Antibody edits against a Sphingomonas HxlR-type helix-turn-helix protein

A surface that mixes acidic and basic side chains with small nonpolar patches poses a chemical problem: any polar group a binder covers loses its water and needs a suitable partner instead. An antibody Fv faced such a site on the HTH hxlR-type domain-containing protein from Sphingomonas. All structures and outcomes below came from computer prediction, and none was confirmed by experiment.

Target sequence: MTISDDCAVTREDPLEKIEGRWTLQILLRLNAGEHRFSDLRSAIPRVSANILTDRLRTLERAGLVERRHLPPPHASHIYMLADLAAGLKPALDALSRWCAETRKAPLPARSTG

Starting Fv sequence: VH: QVQLQESGPGLVAPSQSLSITCTVSGFSLTEYPVNWVRQPPGKGLEWLGMIFPGGLALYNSALKSRLSISKDNSKSQVFLKMNSLHTDDTARYYCARSDNSYNFYWGQGTTVTVSS VL: DIVLTQSPASLSASVGETVTITCRASGNIDRRLAWYQQKQGKSPQLLVYYASDLADGVPSRFSGSGSGTQYSLKINSLQPDDFGSYYCQHSLLPRTFGGGTKLEIK

Structure prediction before any mutation:
Amino acid sequence: MTISDDCAVTREDPLEKIEGRWTLQILLRLNAGEHRFSDLRSAIPRVSANILTDRLRTLERAGLVERRHLPPPHASHIYMLADLAAGLKPALDALSRWCAETRKAPLPARSTG
Amino acid sequence: QVQLQESGPGLVAPSQSLSITCTVSGFSLTEYPVNWVRQPPGKGLEWLGMIFPGGLALYNSALKSRLSISKDNSKSQVFLKMNSLHTDDTARYYCARSDNSYNFYWGQGTTVTVSS
Amino acid sequence: DIVLTQSPASLSASVGETVTITCRASGNIDRRLAWYQQKQGKSPQLLVYYASDLADGVPSRFSGSGSGTQYSLKINSLQPDDFGSYYCQHSLLPRTFGGGTKLEIK
Repeated sequence: MTISDDCAVTREDPLEKIEGRWTLQILLRLNAGEHRFSDLRSAIPRVSANILTDRLRTLERAGLVERRHLPPPHASHIYMLADLAAGLKPALDALSRWCAETRKAPLPARSTG
Repeated sequence: QVQLQESGPGLVAPSQSLSITCTVSGFSLTEYPVNWVRQPPGKGLEWLGMIFPGGLALYNSALKSRLSISKDNSKSQVFLKMNSLHTDDTARYYCARSDNSYNFYWGQGTTVTVSS
Repeated sequence: DIVLTQSPASLSASVGETVTITCRASGNIDRRLAWYQQKQGKSPQLLVYYASDLADGVPSRFSGSGSGTQYSLKINSLQPDDFGSYYCQHSLLPRTFGGGTKLEIK
């Protein structure tokens, strides 16, 4: 039985949910647990506040990130991975290991020939 | 490999302060939160608080006025301080790293006895 | 703070039986609930996270379920190694544990 129906392949591609600059860095940090906005800024020092806000909002709409208020007296929010992102944990763990190994690798030495 | 080791005073008098140090290895305190949990002899687990990678601490509301959690990232150490001890603060005290799956990597715990 | 009420506080059962432990939250915790097993003299070990996901290495005879404020842990075909204490924990902030359930051999 052959089903050739390219029109039926209009479903949203899950990989589009994790596209965008800084998106993987955010997910990797939240894979390690809850973060405040300022914690994410410190962990990703090159991201601007405006970009981080936009990425977090996009990730919330995609169902990958959840935001909650901290209880009084704290006025800030806390961010965490949402249920849909539970399946990403093995992939995020593998990416974290690769990043850690890559940062430890020596930079190629310049030849002094 | 993730390891946590608690070190505390063993015996402390009532009304004094408790200080426990959690020394961690295999992960960075700038990346993972650390939680404190205690268990009185023969009783259940009680969450005391946690410290976020960025340094904010949150506490069990009933104990908040007596607790302080801090850390030194460069020494890979997390600190628990509890003031105004009572005999019912006698417990085994644990530190534990957590992640987004709620998987706690527990230390062995250290027993603290509050007695005259 | 959200209070978790576990039932029963203690339970006697025989090997091969099926048991269910319940955990009721005083407010909606959105499936942010874990189950731990603690054997005497040892640190707690994760069984279930996010209400129903089994932790690595946990046998499929353990299952978690629930949503909102009502959650349960079911253990099918009890084995000798399953006797001990069980705790639910929600991971909202501040976090809290249930009071525990001691599962004893009959």

Residues are numbered sequentially along each chain, without an antibody numbering scheme. Each design was compared with the baseline, the best design up to that point.

The heavy-chain N100E variant was predicted to bind worse than the starting Fv. In CDR-H3, Asn100 had hydrogen-bonded to target Asn31 and rested against Leu81. The Fv now docked differently, with the glutamate beside target Leu70, His74 and Ile78, suggesting that the original spot did not suit an acid.

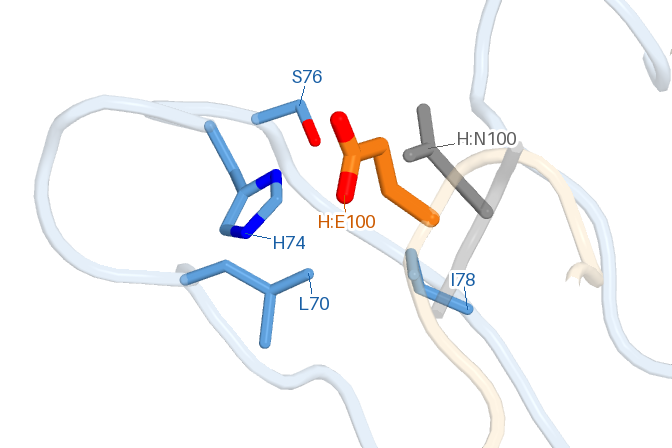
Heavy-chain N100E near target Leu70, His74 and Ile78, with the old binder laid onto the new pose (old side chain gray, new orange, target blue). Dashes in these pictures mark polar contacts in a single prediction; the text counts only contacts that most of the models share.

Computationally, the Fv carrying heavy-chain G54N compared very unfavorably with the baseline. Gly54 in CDR-H2 had only grazed target Arg36 and Asp39, and the variant had no reliable placement. The loop may have needed glycine's small size or backbone freedom.

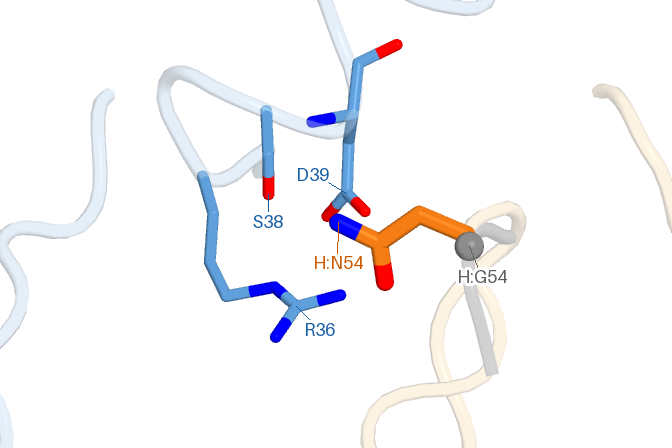
Heavy-chain G54N laid onto the earlier pose, near target Arg36 and Asp39.

With heavy-chain D99N and N100Y together, predicted binding was greatly diminished. Asp99 had formed a salt bridge with target Lys89, while Asn100 held target Asn31. No credible complex emerged, and neither edit could be blamed alone.

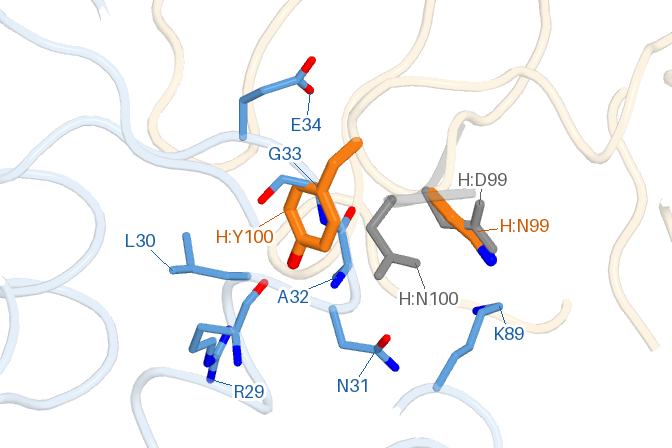
Heavy-chain D99N and N100Y laid onto the earlier pose, near target Asn31, Ala32 and Lys89.

Heavy-chain L56A was classed as strongly affinity-reducing in the prediction. Leu56 in CDR-H2 had lain against target Arg36 and His74, and with alanine the docking became uncertain. A methyl group was probably too short to cover those side chains.

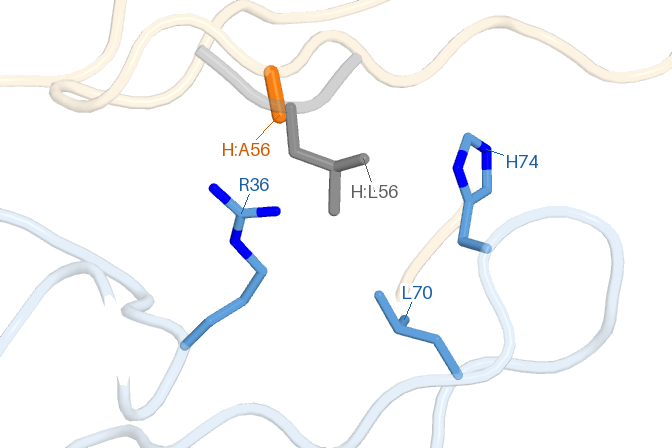
Heavy-chain L56A with target Arg36, Leu70 and His74.

For the heavy-chain P53K variant, the modelled interface was far weaker. Pro53 had just brushed target Glu34 and His35, and lysine left the Fv without a dependable pose. Despite the nearby acid, a long cation may have been hard to fit there.

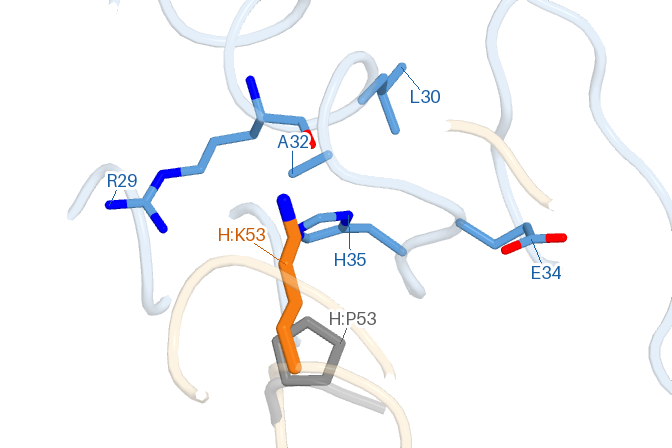
Heavy-chain P53K laid onto the earlier pose, near target Glu34 and His35.

The Fv with light-chain L93W bound much less favorably than the baseline in the computation. Leu93 in CDR-L3 had packed against target Ile78, whereas the tryptophan variant could not be placed with confidence. The indole was plausibly too bulky for this nonpolar patch.

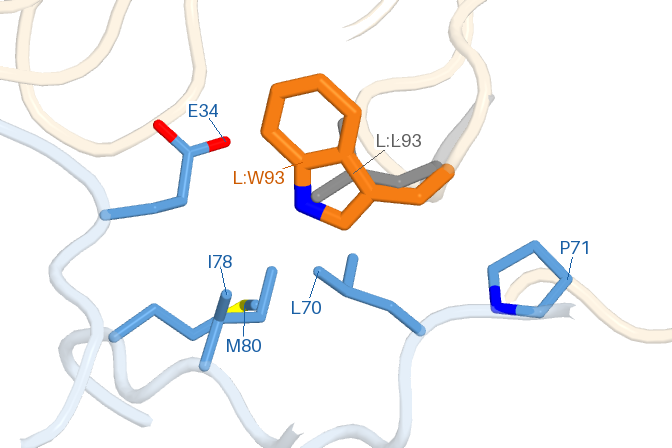
Light-chain L93W with target Leu70, Pro71 and Ile78.

Heavy-chain D99S enhanced predicted binding and became the baseline. Serine gave up aspartate's contact with target Ala32 and its salt bridge to Lys89, but hydrogen-bonded to the backbone of target Asn31. Heavy-chain Asn100 traded its side-chain contacts for an added backbone bond to target Ala32, Ser101 bonded to target Glu34, and Leu56 reached target Leu70. A small hydroxyl apparently let the loop settle into bonds worth more than the ion pair.

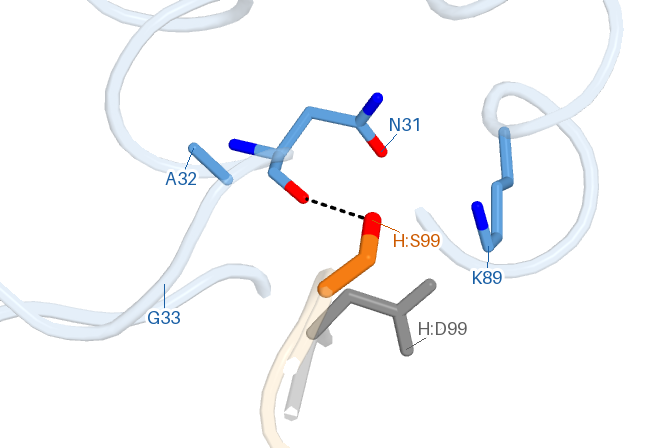
Heavy-chain D99S with target Asn31, Ala32 and Lys89.

Heavy-chain N100E, now alongside Ser99, was computed to be strongly affinity-reducing. Asn100 had been pairing backbone to backbone with target Asn31 and Ala32, and glutamate yielded no trustworthy pose. Holding a charge so close to the target backbone was probably costly.

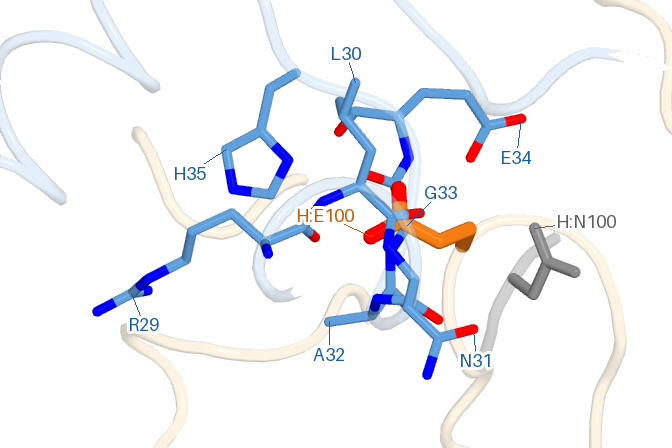
Heavy-chain N100E laid onto the earlier pose, near target Asn31, Ala32 and Glu34.

The light-chain D53R variant was predicted to bind better, and the edit was kept. Asp53 in CDR-L2 had scarcely reached target Ala86, while the longer arginine packed against it. Removing an acid near target Asp83 may also have helped, although no salt bridge appeared from the arginine.

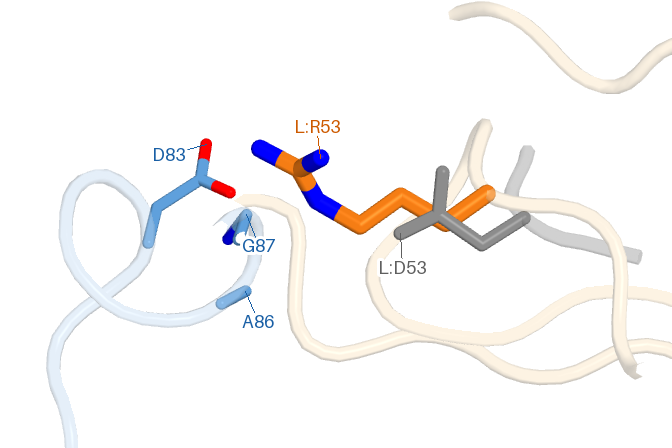
Light-chain D53R with target Asp83, Ala86 and Gly87.

Computationally, heavy-chain L56H with light-chain P94K bound less favorably than the baseline. Histidine kept leucine's contact with target Arg36 but lost Leu70. Lysine made no lasting contact where proline had met target Pro71, and light-chain Leu93 shifted from Pro71 to Leu70. Thinner nonpolar packing was a likely cause, though the edits were not separated.

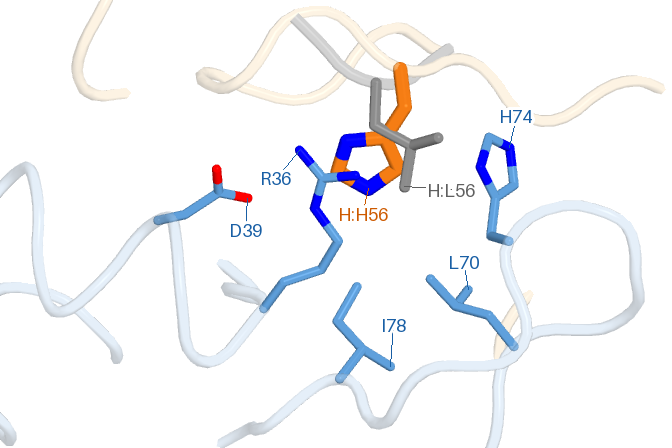
Heavy-chain L56H with target Arg36, Leu70 and His74.

With heavy-chain P33H, predicted binding was about preserved, and the baseline stayed. Proline in CDR-H1 had hardly touched the target. Histidine hydrogen-bonded to the backbone of target Ala32 and Glu34 and packed against Gly33, but heavy-chain Leu58 lost target Pro71. Gains and losses may have cancelled.

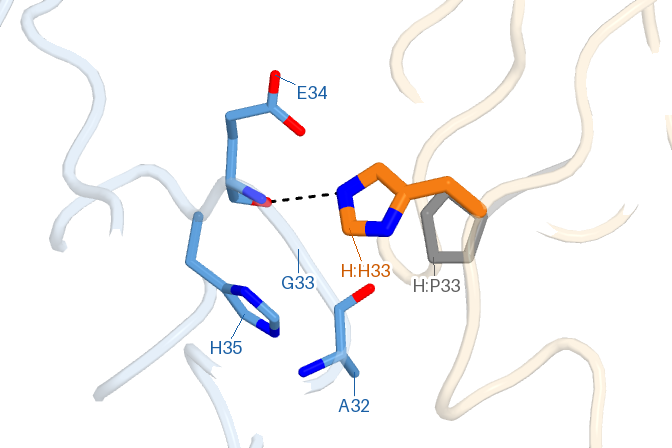
Heavy-chain P33H with target Ala32, Gly33 and Glu34.

Light-chain R31K came out as roughly affinity-neutral in the prediction and was not adopted. Arg31 in CDR-L1 had formed a salt bridge with target Asp83, which lysine only skimmed. That ion pair seemingly contributed little.

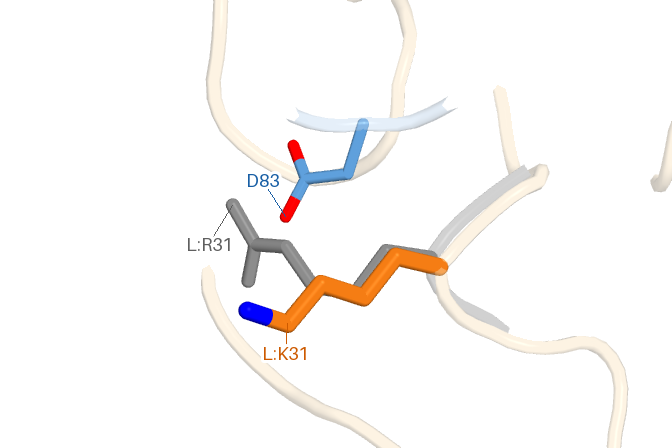
Light-chain R31K with target Asp83.

For heavy-chain F104Y with light-chain S91D, the computed interface was weaker. Phe104 had packed against target Lys89, a contact tyrosine did not hold. Aspartate, like the serine before it, sat just at the edge of target Glu34. Lost packing or repulsion between the acids could each have been responsible.

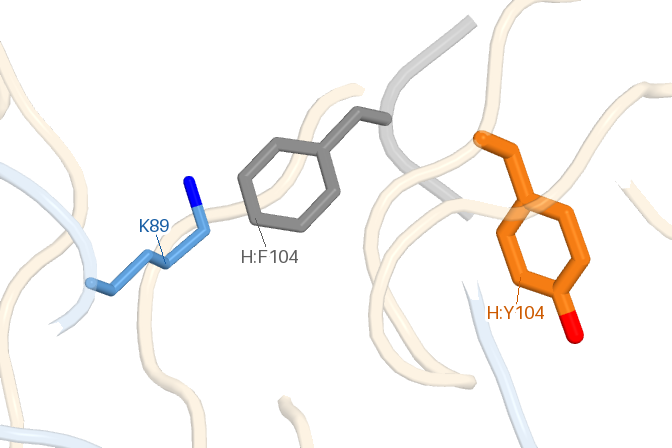
Heavy-chain F104Y with target Lys89.

The Fv carrying heavy-chain Y32R was modelled as binding far less favorably. Arginine touched target Ala32 as tyrosine had, and heavy-chain Glu31 and Phe52 gained contacts with target Arg29 and Leu70. However, heavy-chain Ser99 and Asn100 lost their bonds to the backbone of target Asn31 and Ala32, respectively, and Leu56 left target Leu70. The ring may have been supporting CDR-H3.

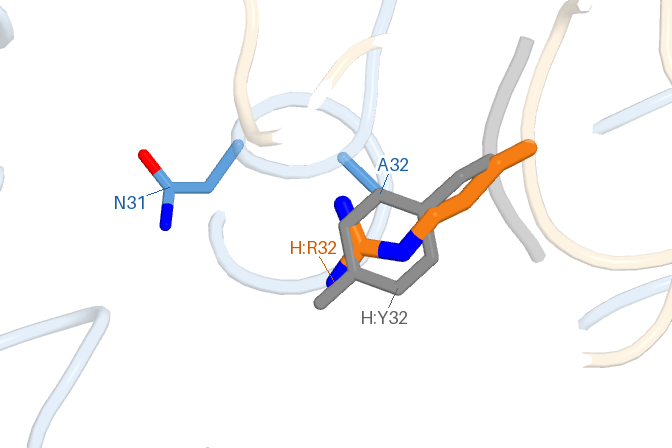
Heavy-chain Y32R with target Asn31 and Ala32.

Heavy-chain P53S and N100F together enhanced predicted binding, and both entered the baseline. Serine hydrogen-bonded to target His35, where proline had only grazed Arg29. Phenylalanine lost the backbone bond to target Ala32 but kept the one to Asn31, and extended its packing from Lys89 to Leu81, Ala85 and Ala86. That largely nonpolar patch looked well suited to a phenyl ring, but the credit belonged to the pair.

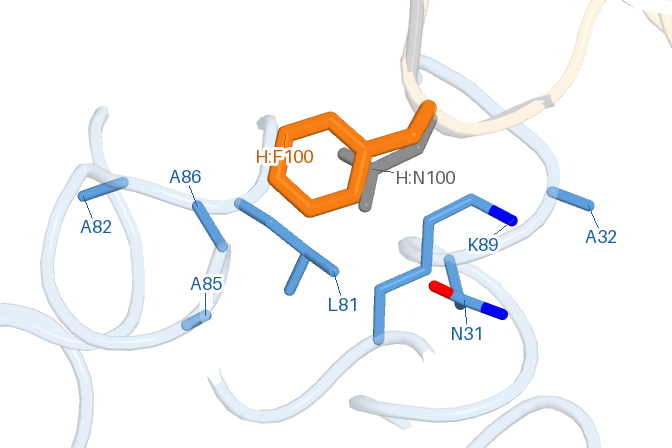
Heavy-chain N100F with target Asn31, Leu81, Ala85, Ala86 and Lys89.

Heavy-chain F100N with light-chain R95K was classed as affinity-reducing in the prediction. Lysine preserved arginine's salt bridge to target Glu34, but asparagine let go of target Leu81, Ala85 and Ala86. Heavy-chain Ser99 and Ser101 lost their hydrogen bonds, and new contacts with target Arg29, Asp39 and Leu70 evidently did not compensate. This supported a role for the ring without isolating it.

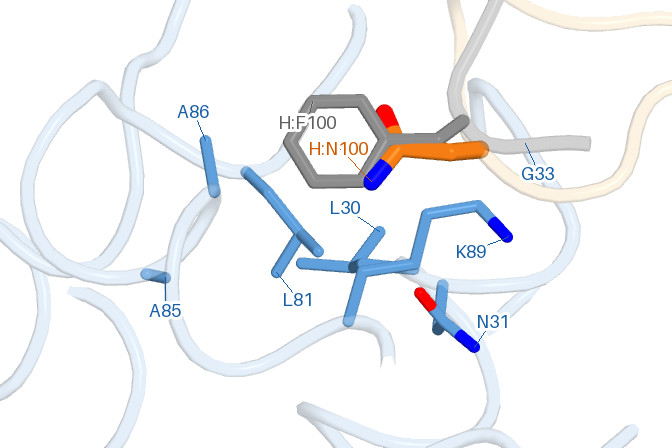
Heavy-chain F100N with target Leu81, Ala85, Ala86 and Lys89.

The variant with heavy-chain F52Y and L56P was predicted to bind far worse. Tyrosine kept phenylalanine's contacts with target Glu34 and Ile78, while proline retained Arg36 but exchanged Leu70 for His74. Heavy-chain Ala57 gained a backbone bond to target His74, yet heavy-chain Leu58 and light-chain Leu93 both lost target Pro71, and light-chain Asp30 lost its salt bridge to target Arg68. Proline may have reshaped CDR-H2, though the tyrosine could also have contributed.

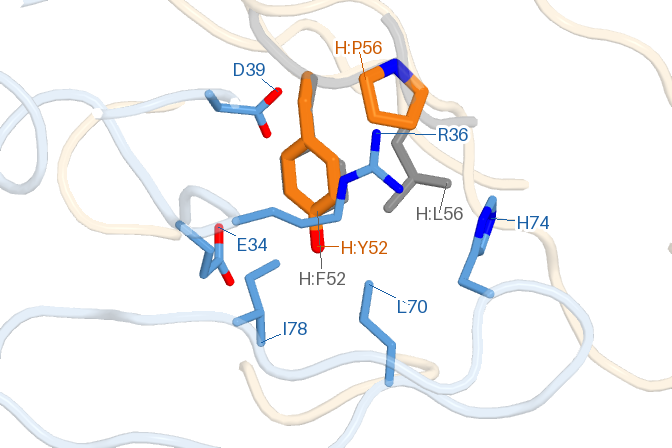
Heavy-chain F52Y and L56P with target Glu34, Arg36, Leu70, His74 and Ile78.

The best design overall carried heavy-chain P53S, D99S and N100F with light-chain D53R. It had a confidently modelled interface and was predicted to bind far better than the starting Fv.

Final Fv sequence: VH: QVQLQESGPGLVAPSQSLSITCTVSGFSLTEYPVNWVRQPPGKGLEWLGMIFSGGLALYNSALKSRLSISKDNSKSQVFLKMNSLHTDDTARYYCARSSFSYNFYWGQGTTVTVSS VL: DIVLTQSPASLSASVGETVTITCRASGNIDRRLAWYQQKQGKSPQLLVYYASRLADGVPSRFSGSGSGTQYSLKINSLQPDDFGSYYCQHSLLPRTFGGGTKLEIK

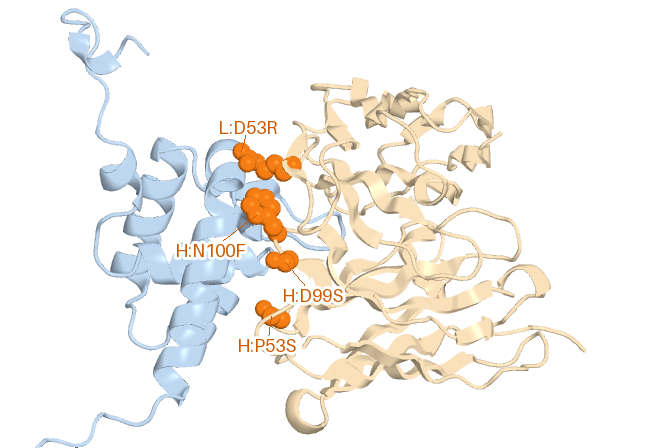
The whole final complex, with the target pale blue, the binder pale orange and side chains that differ from the start as orange spheres.

The predictions favored a binder that hydrogen-bonded to the target backbone at Asn31 and covered the nonpolar patches on either side. In the heavy chain, that meant a small hydroxyl at 99, tyrosine at 32 and, as a pair, serine at 53 facing target His35 and phenylalanine at 100 over target Leu81, Ala85 and Ala86. Heavy-chain Phe52, Leu56 and Leu58, with light-chain Leu93 and Pro94, covered target Leu70, Pro71 and Ile78, while heavy-chain Phe104 lay against target Lys89. In the light chain, arginine was preferred to aspartate at 53, beside target Ala86. Salt bridges from light-chain Asp30, Arg32 and Arg95 to target Arg68, Glu66 and Glu34 remained, though their worth was never tested separately.

The predictions disfavored glutamate at heavy-chain 100, lysine at 53, arginine at 32, asparagine in place of Gly54, and tryptophan at light-chain 93. Every design that replaced heavy-chain Leu56 also fell behind. Added hydrogen bonds or ion pairs did not reliably raise computed affinity when existing packing or backbone bonds were lost along the way.